The target is a DUF4145 domain-containing protein from Nocardiaceae.

Target sequence: MSDVPLNLSSAFQEGVRCVSVEAPHAAVAMFRNALAQIVQDKGSEAAKKKSTLNDAVKQMVDDRTLHDGFKDWAEHVRKVGNAGAHQETWEAIPLVQAQELQELVSHLIESLYVQPAKLSRAIAAKKRPKP

Starting minibinder: SRRLLERIERRKRRSKAFARRHGVLTPEVNADLDLIFAKPLGHAEEELRRGLPPSPKLLRMVRVVTPAARRHLRDAVAAKRRQ

The predicted pose of the binder on its target:
């Protein structure tokens, strides 16, 4: 549904298309863009002030914006994001690492946008005015 | 083929020129553009070295990667304007 901001969903889908053609560097760039949008939109002020996206996500877990189930996942994906940013690592990012980042961003979108919107609709439905 | 390789190189150069004109060609953006185009360039170079015609897989990759690069740059411009 339209529970997800259009620019966020567009960036995520662009990343998915890049994965489908085995272009992991383009995919990671799109998923990092999507992740930056999530941090800007849903992150605390502390999370938004972090110098890396990985630290921002970790802060969002620490301040309970994201539940503890994201703790291990964010740690694993942190290694992928850092490797892609290092100048001395010129070898291609493995496709599997782009797919892992895809899964993280997908779960963030579900947790922060889709599920809360479903709850809000369920609450609104209880206010139905008549049979 | 050599024409496809030259086209991919031209698209990368145009992406960097766009970023420079808009003041967003930071070292990070420059590296991102190099990495985004590196895989299709490598495949095109290998096909040229082997005397092969452009493969459908390479053509699909170029078709997908090009708009992804454009989005990356538009987002960099938008981020600069928010500062």
């Amino acid at each position: 549904m339209s529970d997800v901001p259009l620019n966020l969903s567009s960036a995520f889908q662009e990343g998915v298309r890049c994965v489908s053609v085995e272009a992991p560097h383009a995919a990671v760039a799109m998923f990092r863009n999507a992740l930056a949008q999530i941090v800007q939109d849903k992150g605390s002020e502390a999370a938004k002030k972090k110098s890396t996206l990985n630290d921002a996500v970790k802060q969002m877990v620490d301040d309970r914006t994201l539940h503890d189930g994201f703790k291990d996942w964010a740690e694993h994906v942190r290694k992928v994001g850092n490797a892609g940013a290092h100048q001395e690592t010129w070898e291609a990012i493995p496709l599997v690492q782009a797919q892992e980042l895809q899964e993280l961003v997908s779960h963030l979108i579900e947790s922060l946008y889709v599920q809360p919107a479903k709850l809000s609709r369920a609450i609104a439905a209880k206010k139905r005015p008549k049979p | 083929s050599r024409r496809l390789l030259e086209r991919i190189e031209r698209r990368k150069r145009r992406s960097k020129a766009f970023a420079r004109r808009h003041g967003v060609l930071t070292p990070e953006v420059n590296a991102d553009l190099d990495l985004i185009f590196a895989k299709p360039l490598g495949h095109a170079e290998e096909e040229l070295r082997r005397g092969l015609p452009p493969s459908p897989k390479l053509l699909r990759m170029v078709r997908v990667v090009t708009p992804a690069a454009r989005r990356h740059l538009r987002d960099a411009v938008a981020a600069k304007r928010r500062q």

Every structure and effect on binding here is a computer prediction, presumably a reasonable guess, but never a measurement.

## Round 1: Val64

Would changing the binder's valine 64 to alanine tighten or loosen its grip? Loosen it greatly, the prediction says. In the parent (the best design so far), Val64 on helix 3 nestles against the target's Arg17, Cys18 and Val21. The variant has no reliable placement, perhaps because alanine is too small to cover that patch.

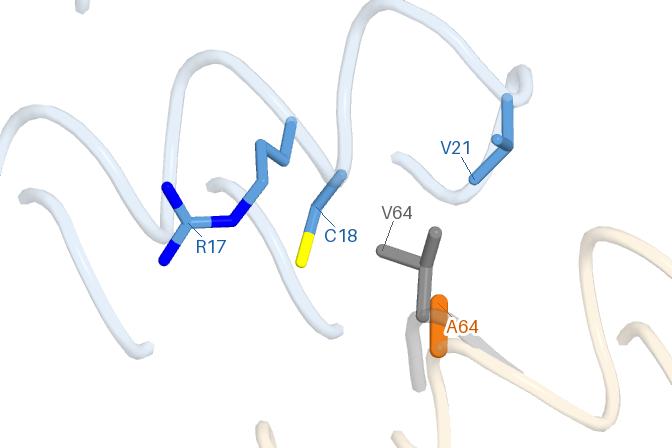
Valine 64 to alanine, overlaid on the parent's pose, with the old side chain gray, the new one orange and target Arg17, Cys18 and Val21 blue. These views use one predicted model apiece and draw its polar contacts as dashes; the text counts only contacts that most of the models share.

## Round 2: Leu35, Lys57, Ala68

Is a variant with leucine 35 to isoleucine, lysine 57 to arginine and alanine 68 to leucine worth synthesizing? No, it is predicted to bind far worse. In the parent, Leu35 on helix 2 meets target His25, Lys57 forms a salt bridge with target Glu22, and Ala68 sits against target Glu14 and Met30. The variant finds no convincing pose. Crowding at 68 is plausible, but any change could be responsible.

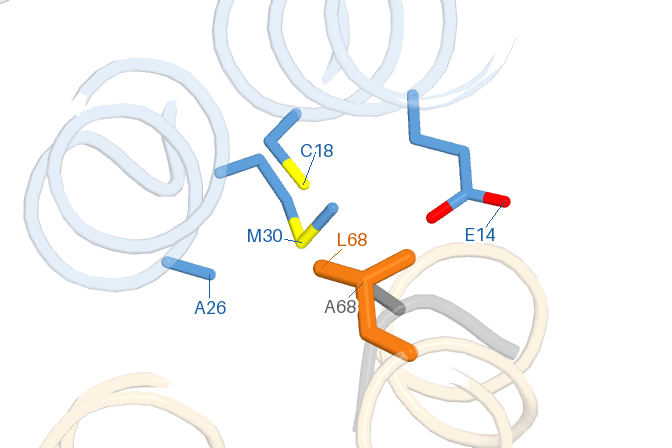
Alanine 68 to leucine, with target Glu14, Cys18, Ala26 and Met30.

## Round 3: His72

Would you expect histidine 72 to asparagine to help the binder engage? No, it should hinder engagement. His72 on helix 3 only grazes target Ala29 and Met30, and asparagine similarly brushes Met30 and Asn33. Such faint contacts explain little, though the lost ring may matter.

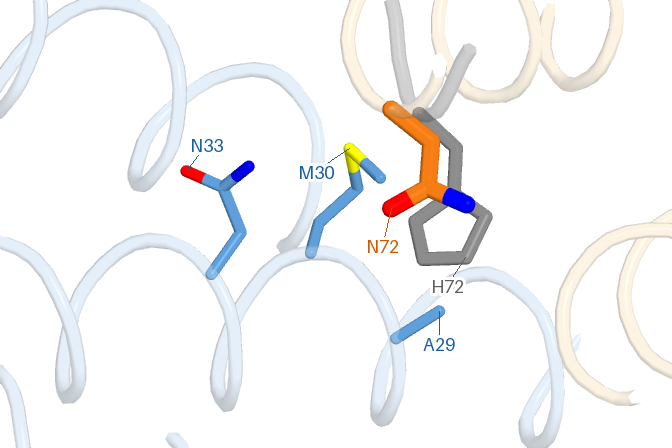
Histidine 72 to asparagine, with target Ala29, Met30 and Asn33.

## Round 4: Arg60

Does arginine 60 to histidine tighten or loosen the grip? It is expected to loosen it. Arg60 on helix 3 hardly reaches target Val21, whereas histidine rests against it, so the contacts don't explain the decline.

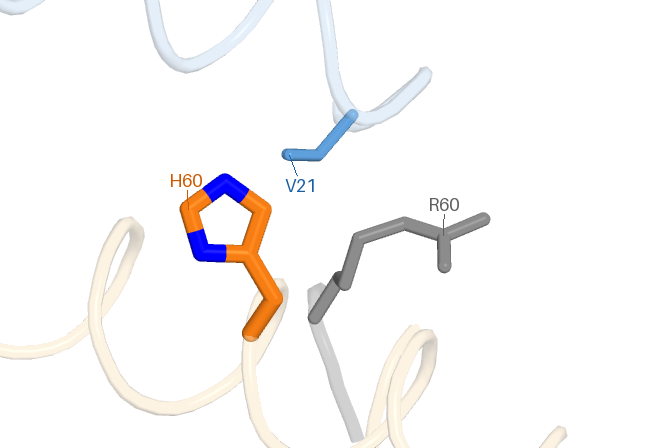
Arginine 60 to histidine, with target Val21.

## Round 5: Ile36

Is isoleucine 36 to serine worth making for tighter binding? No, predicted binding is much worse. Ile36 on helix 2 covers target Ala26, and with serine the model cannot dock the binder confidently. A small hydroxyl side chain is probably a poor partner for this nonpolar spot.

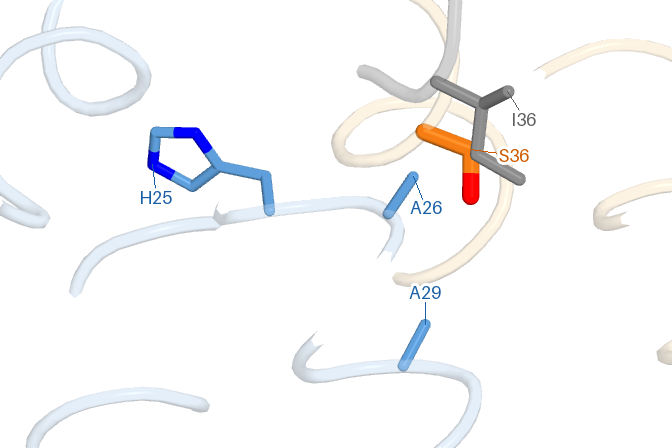
Isoleucine 36 to serine, with target His25, Ala26 and Ala29.

## Round 6: Ile36

Would isoleucine 36 to leucine help engagement? No, it should hinder it severely. Leucine keeps target Ala26 and adds Ala29 and Met30, while the binder's Arg71 loses Met30. The contacts don't account for so large a drop, but with serine also faring badly, this position seems to need isoleucine's shape as well as its greasiness.

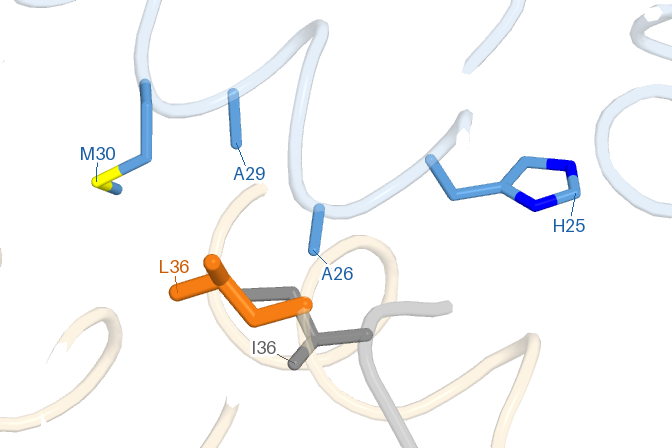
Isoleucine 36 to leucine, with target His25, Ala26, Ala29 and Met30.

## Round 7: Ala68

Would alanine 68 to tyrosine strengthen or weaken the hold? Weaken it sharply, by prediction. Ala68 lies close enough for its backbone to hydrogen-bond with target Glu14, and the variant has no dependable pose. A ring probably cannot fit, which echoes the suspicion about leucine in round 2.

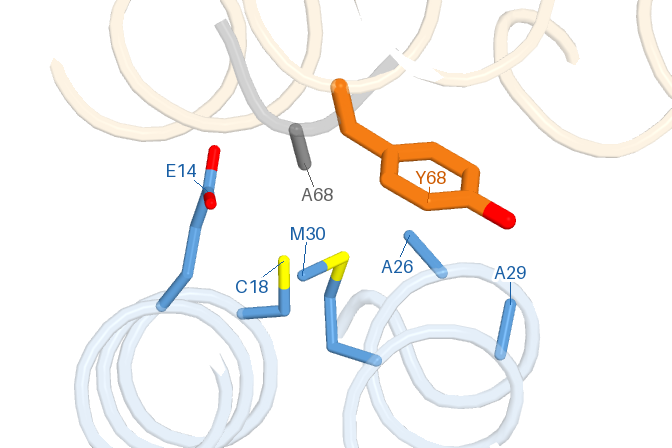
Alanine 68 to tyrosine, with target Glu14, Ala26 and Met30.

## Round 8: Arg71

Is arginine 71 to leucine worth synthesizing? No, it is expected to bind worse. Arg71 on helix 3 hydrogen-bonds to target Asn7 and Ser10 and lies along Ala11, Glu14 and Met30. Leucine retains only Ala11 and Glu14. New binder contacts with target Trp90 apparently cannot make up for arginine's reach and polar tip.

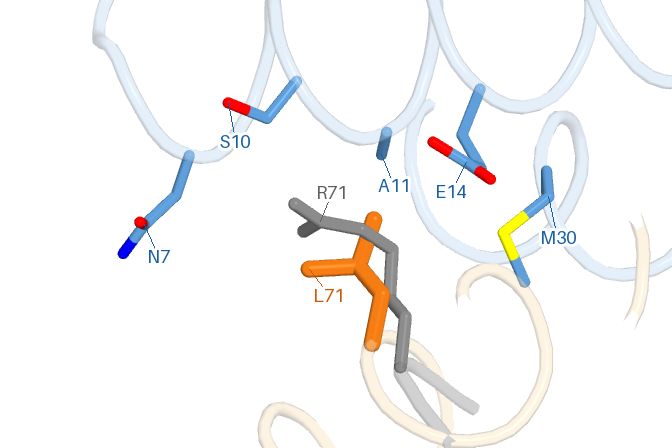
Arginine 71 to leucine, with target Asn7, Ser10, Glu14 and Met30.

## Round 9: Leu25, Lys39, His72

Would you expect leucine 25 to phenylalanine, lysine 39 to asparagine and histidine 72 to tyrosine to aid engagement? Yes, they should help, and this variant becomes the parent.

The binding pose shifts. Lys39 on helix 2 touched target Glu22 and bonded to its backbone. Asn39 instead tucks against target Ala23, Pro24 and His25, hydrogen-bonding to the backbones of His25 and Trp90, a job that suits a short amide. Tyr72 settles onto target Met30 and Asn33, and the binder's Leu35 gains target Ala29 and Gly84. The binder's loop position 25 has no lasting contact before or after. No single change can claim the credit.

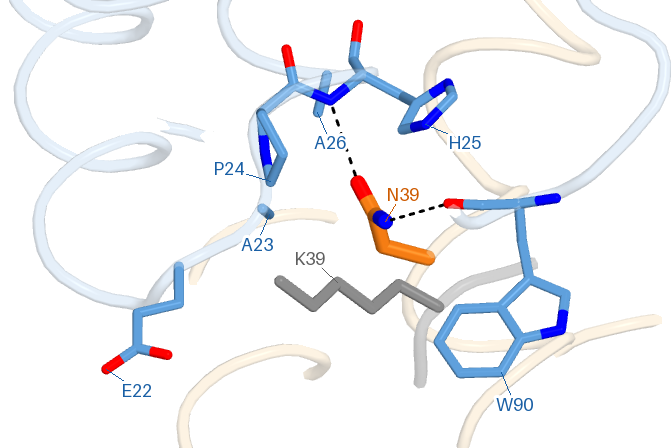
Lysine 39 to asparagine, with target Glu22, Ala23, Pro24, His25 and Trp90.

## Round 10: Leu35, Asn39, Val64

Do leucine 35 to phenylalanine, asparagine 39 to glutamine and valine 64 to serine tighten or loosen the grip? The model has them loosening it considerably. Phe35 trades target Ala29 and Gly84 for Val28 and Ile93, Gln39 loses the bond to target Trp90, and Ser64 keeps only target Val21. Shrinking Val64 recalls round 1, though all three may contribute.

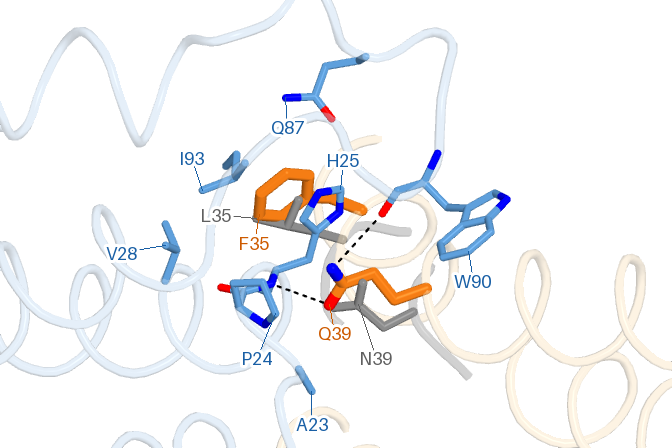
Asparagine 39 to glutamine and leucine 35 to phenylalanine, with target His25, Val28, Trp90 and Ile93.

## Round 11: Lys57, Arg60, Pro67

Are lysine 57 to tyrosine, arginine 60 to phenylalanine and proline 67 to arginine worth making together? No, computed binding is far weaker. On helix 3, Tyr57 swaps the salt bridge with target Glu22 for hydrogen bonds to the backbones of Val21 and Glu22, and Phe60 leans on Val21. Arg67 pairs with target Glu14, which proline only skimmed, but nears the positive Arg17. The lost bridge and that repulsion are both suspects.

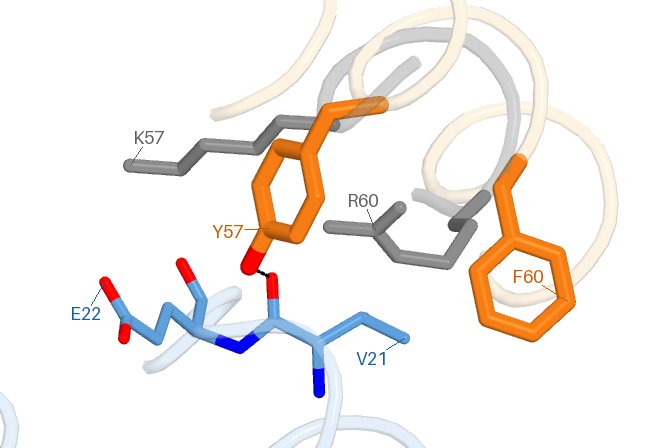
Lysine 57 to tyrosine and arginine 60 to phenylalanine, with target Val21 and Glu22.

## Round 12: Leu35, Ile36, Met61

Would leucine 35 to phenylalanine, isoleucine 36 to tyrosine and methionine 61 to isoleucine help engagement? No, they should hinder it badly. The parent's Leu35 and Ile36 fit against small target residues, Ala26, Ala29 and Gly84, while Met61 grazes target Val21 and Glu22. No trustworthy pose emerges, possibly because adjacent rings overfill the space.

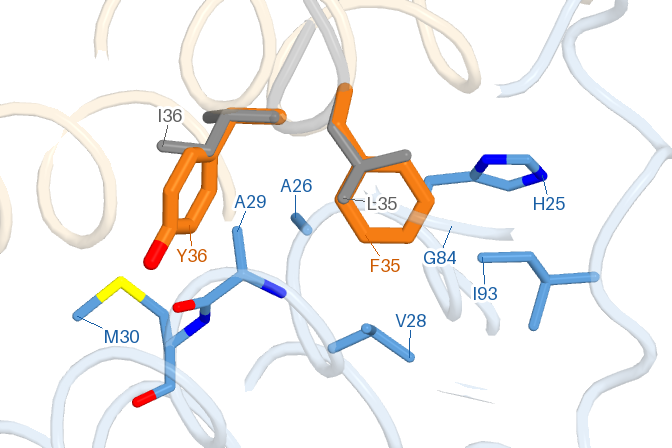
Leucine 35 to phenylalanine and isoleucine 36 to tyrosine, overlaid on the parent's pose, with target His25, Ala26, Ala29 and Gly84.

## Round 13: Val64, Val65, Asp75

Would valine 64 to proline, valine 65 to methionine and aspartate 75 to alanine firm up or loosen the hold? Loosen it greatly, according to the model, which finds no clear placement. Proline may distort helix 3 where it meets target Val21, and alanine cannot make Asp75's hydrogen bonds to target Asn33 and Gln37. Val65 only brushed target Ala23 and Ala26. The effects cannot be separated.

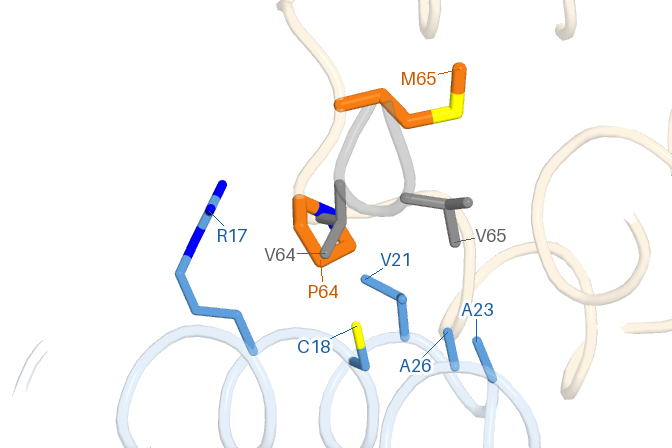
Valine 64 to proline and valine 65 to methionine, overlaid on the parent's pose, with target Cys18, Val21 and Ala26.

## Round 14: Asn39, Pro40, Tyr72

Is a variant with asparagine 39 to lysine, proline 40 to alanine and tyrosine 72 to glutamine worth synthesizing? No, it is predicted to bind much worse. Lys39 loses the bonds to target His25 and Trp90, while Gln72 keeps target Met30 and hydrogen-bonds to Asn33. Position 40 has no stable contact either way. The binder's Leu35 also leaves target Ala29 and Gly84, so much of round 9's gain seems undone.

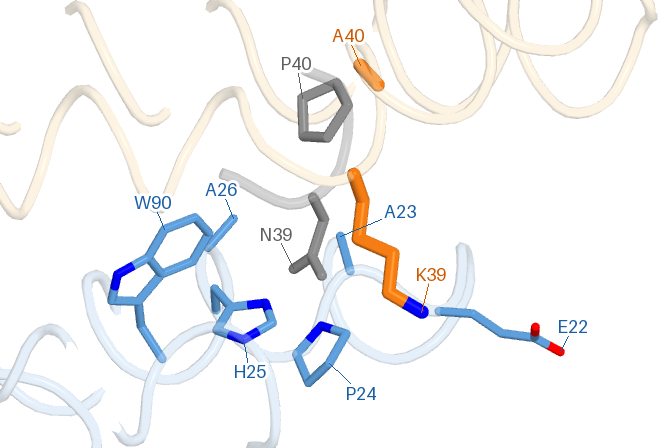
Asparagine 39 to lysine and proline 40 to alanine, with target Ala23, Pro24, His25 and Trp90.

## Round 15: Ala31

Would you expect alanine 31 to glycine to help the binder engage? Yes, it should, and the change is carried forward. Ala31 on helix 2 skims target Ala85, while glycine makes no steady contact. The binder's Glu28 gains a hydrogen bond to the backbone of target Leu53 and its Asp32 meets target Ala29, though Ile36 leaves target Ala26. Removing the methyl group may let the helix settle more favorably.

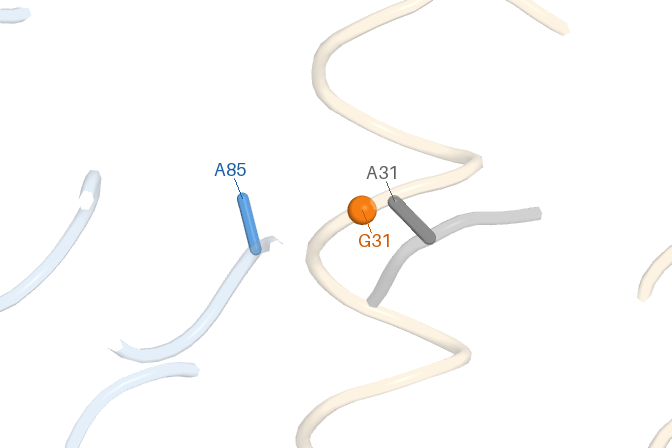
Alanine 31 to glycine, with target Ala85.

## Round 16: Leu35

Does leucine 35 to tyrosine tighten or loosen the grip? It is predicted to loosen it, so the parent stays. Like phenylalanine earlier, tyrosine keeps target His25 but abandons Ala29 and Gly84 for Val28 and Ile93. The binder's Glu28 loses both its salt bridge to target Arg32 and its bond to Leu53, suggesting that the ring displaces helix 2.

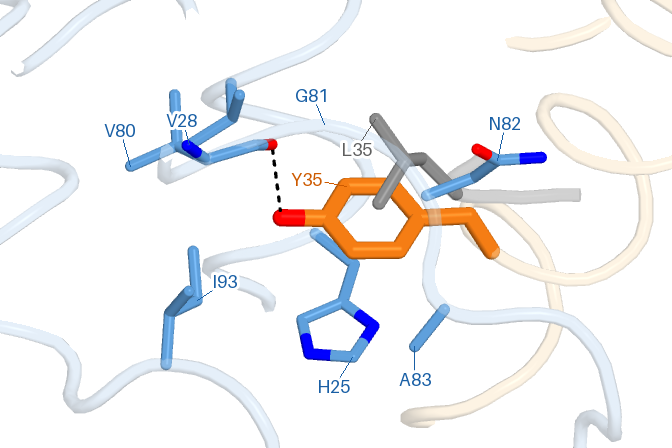
Leucine 35 to tyrosine, with target His25, Val28 and Ile93.

## What this target wants

The best design comes from round 15, carrying Phe25, Gly31, Asn39 and Tyr72. It has a confidently modelled interface and is predicted to bind far better than the start.

Final sequence: SRRLLERIERRKRRSKAFARRHGVFTPEVNGDLDLIFANPLGHAEEELRRGLPPSPKLLRMVRVVTPAARRYLRDAVAAKRRQ

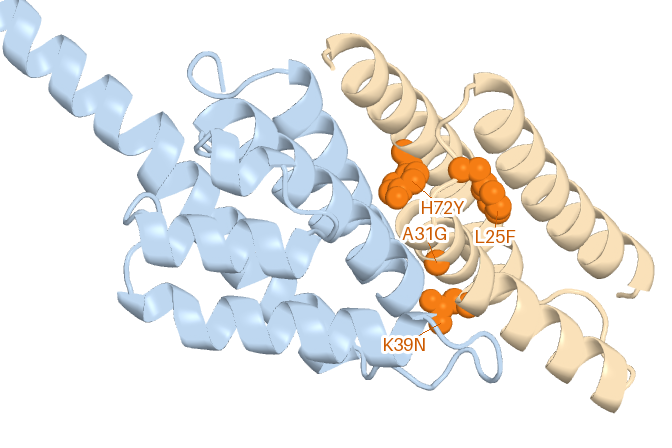
The final complex, with the target pale blue, the binder pale orange and side chains that differ from the start as orange spheres.

On binder helix 2, the predictions favor glycine at 31, leucine at 35 against target His25, Ala29 and Gly84, and isoleucine at 36 against Ala29. The best design also has acidic Glu28 and Asp32 pairing with target Arg32, and a short amide at 39 bonding to the target backbone.

On helix 3, they favor valine at 64 over target Cys18 and Val21, tiny alanine at 68, and arginine at 71 reaching target Asn7. Lys57, Tyr72 and Asp75 supply a salt bridge, a ring against target Met30 and hydrogen bonds, respectively, though each was tested only alongside other changes.

The predictions argue against rings at 35 or 68, shrinking Val64, and replacing Ile36, even with leucine. Extra contact alone is a poor guide, since both Leu36 and His60 touch more of the target yet are predicted to bind worse.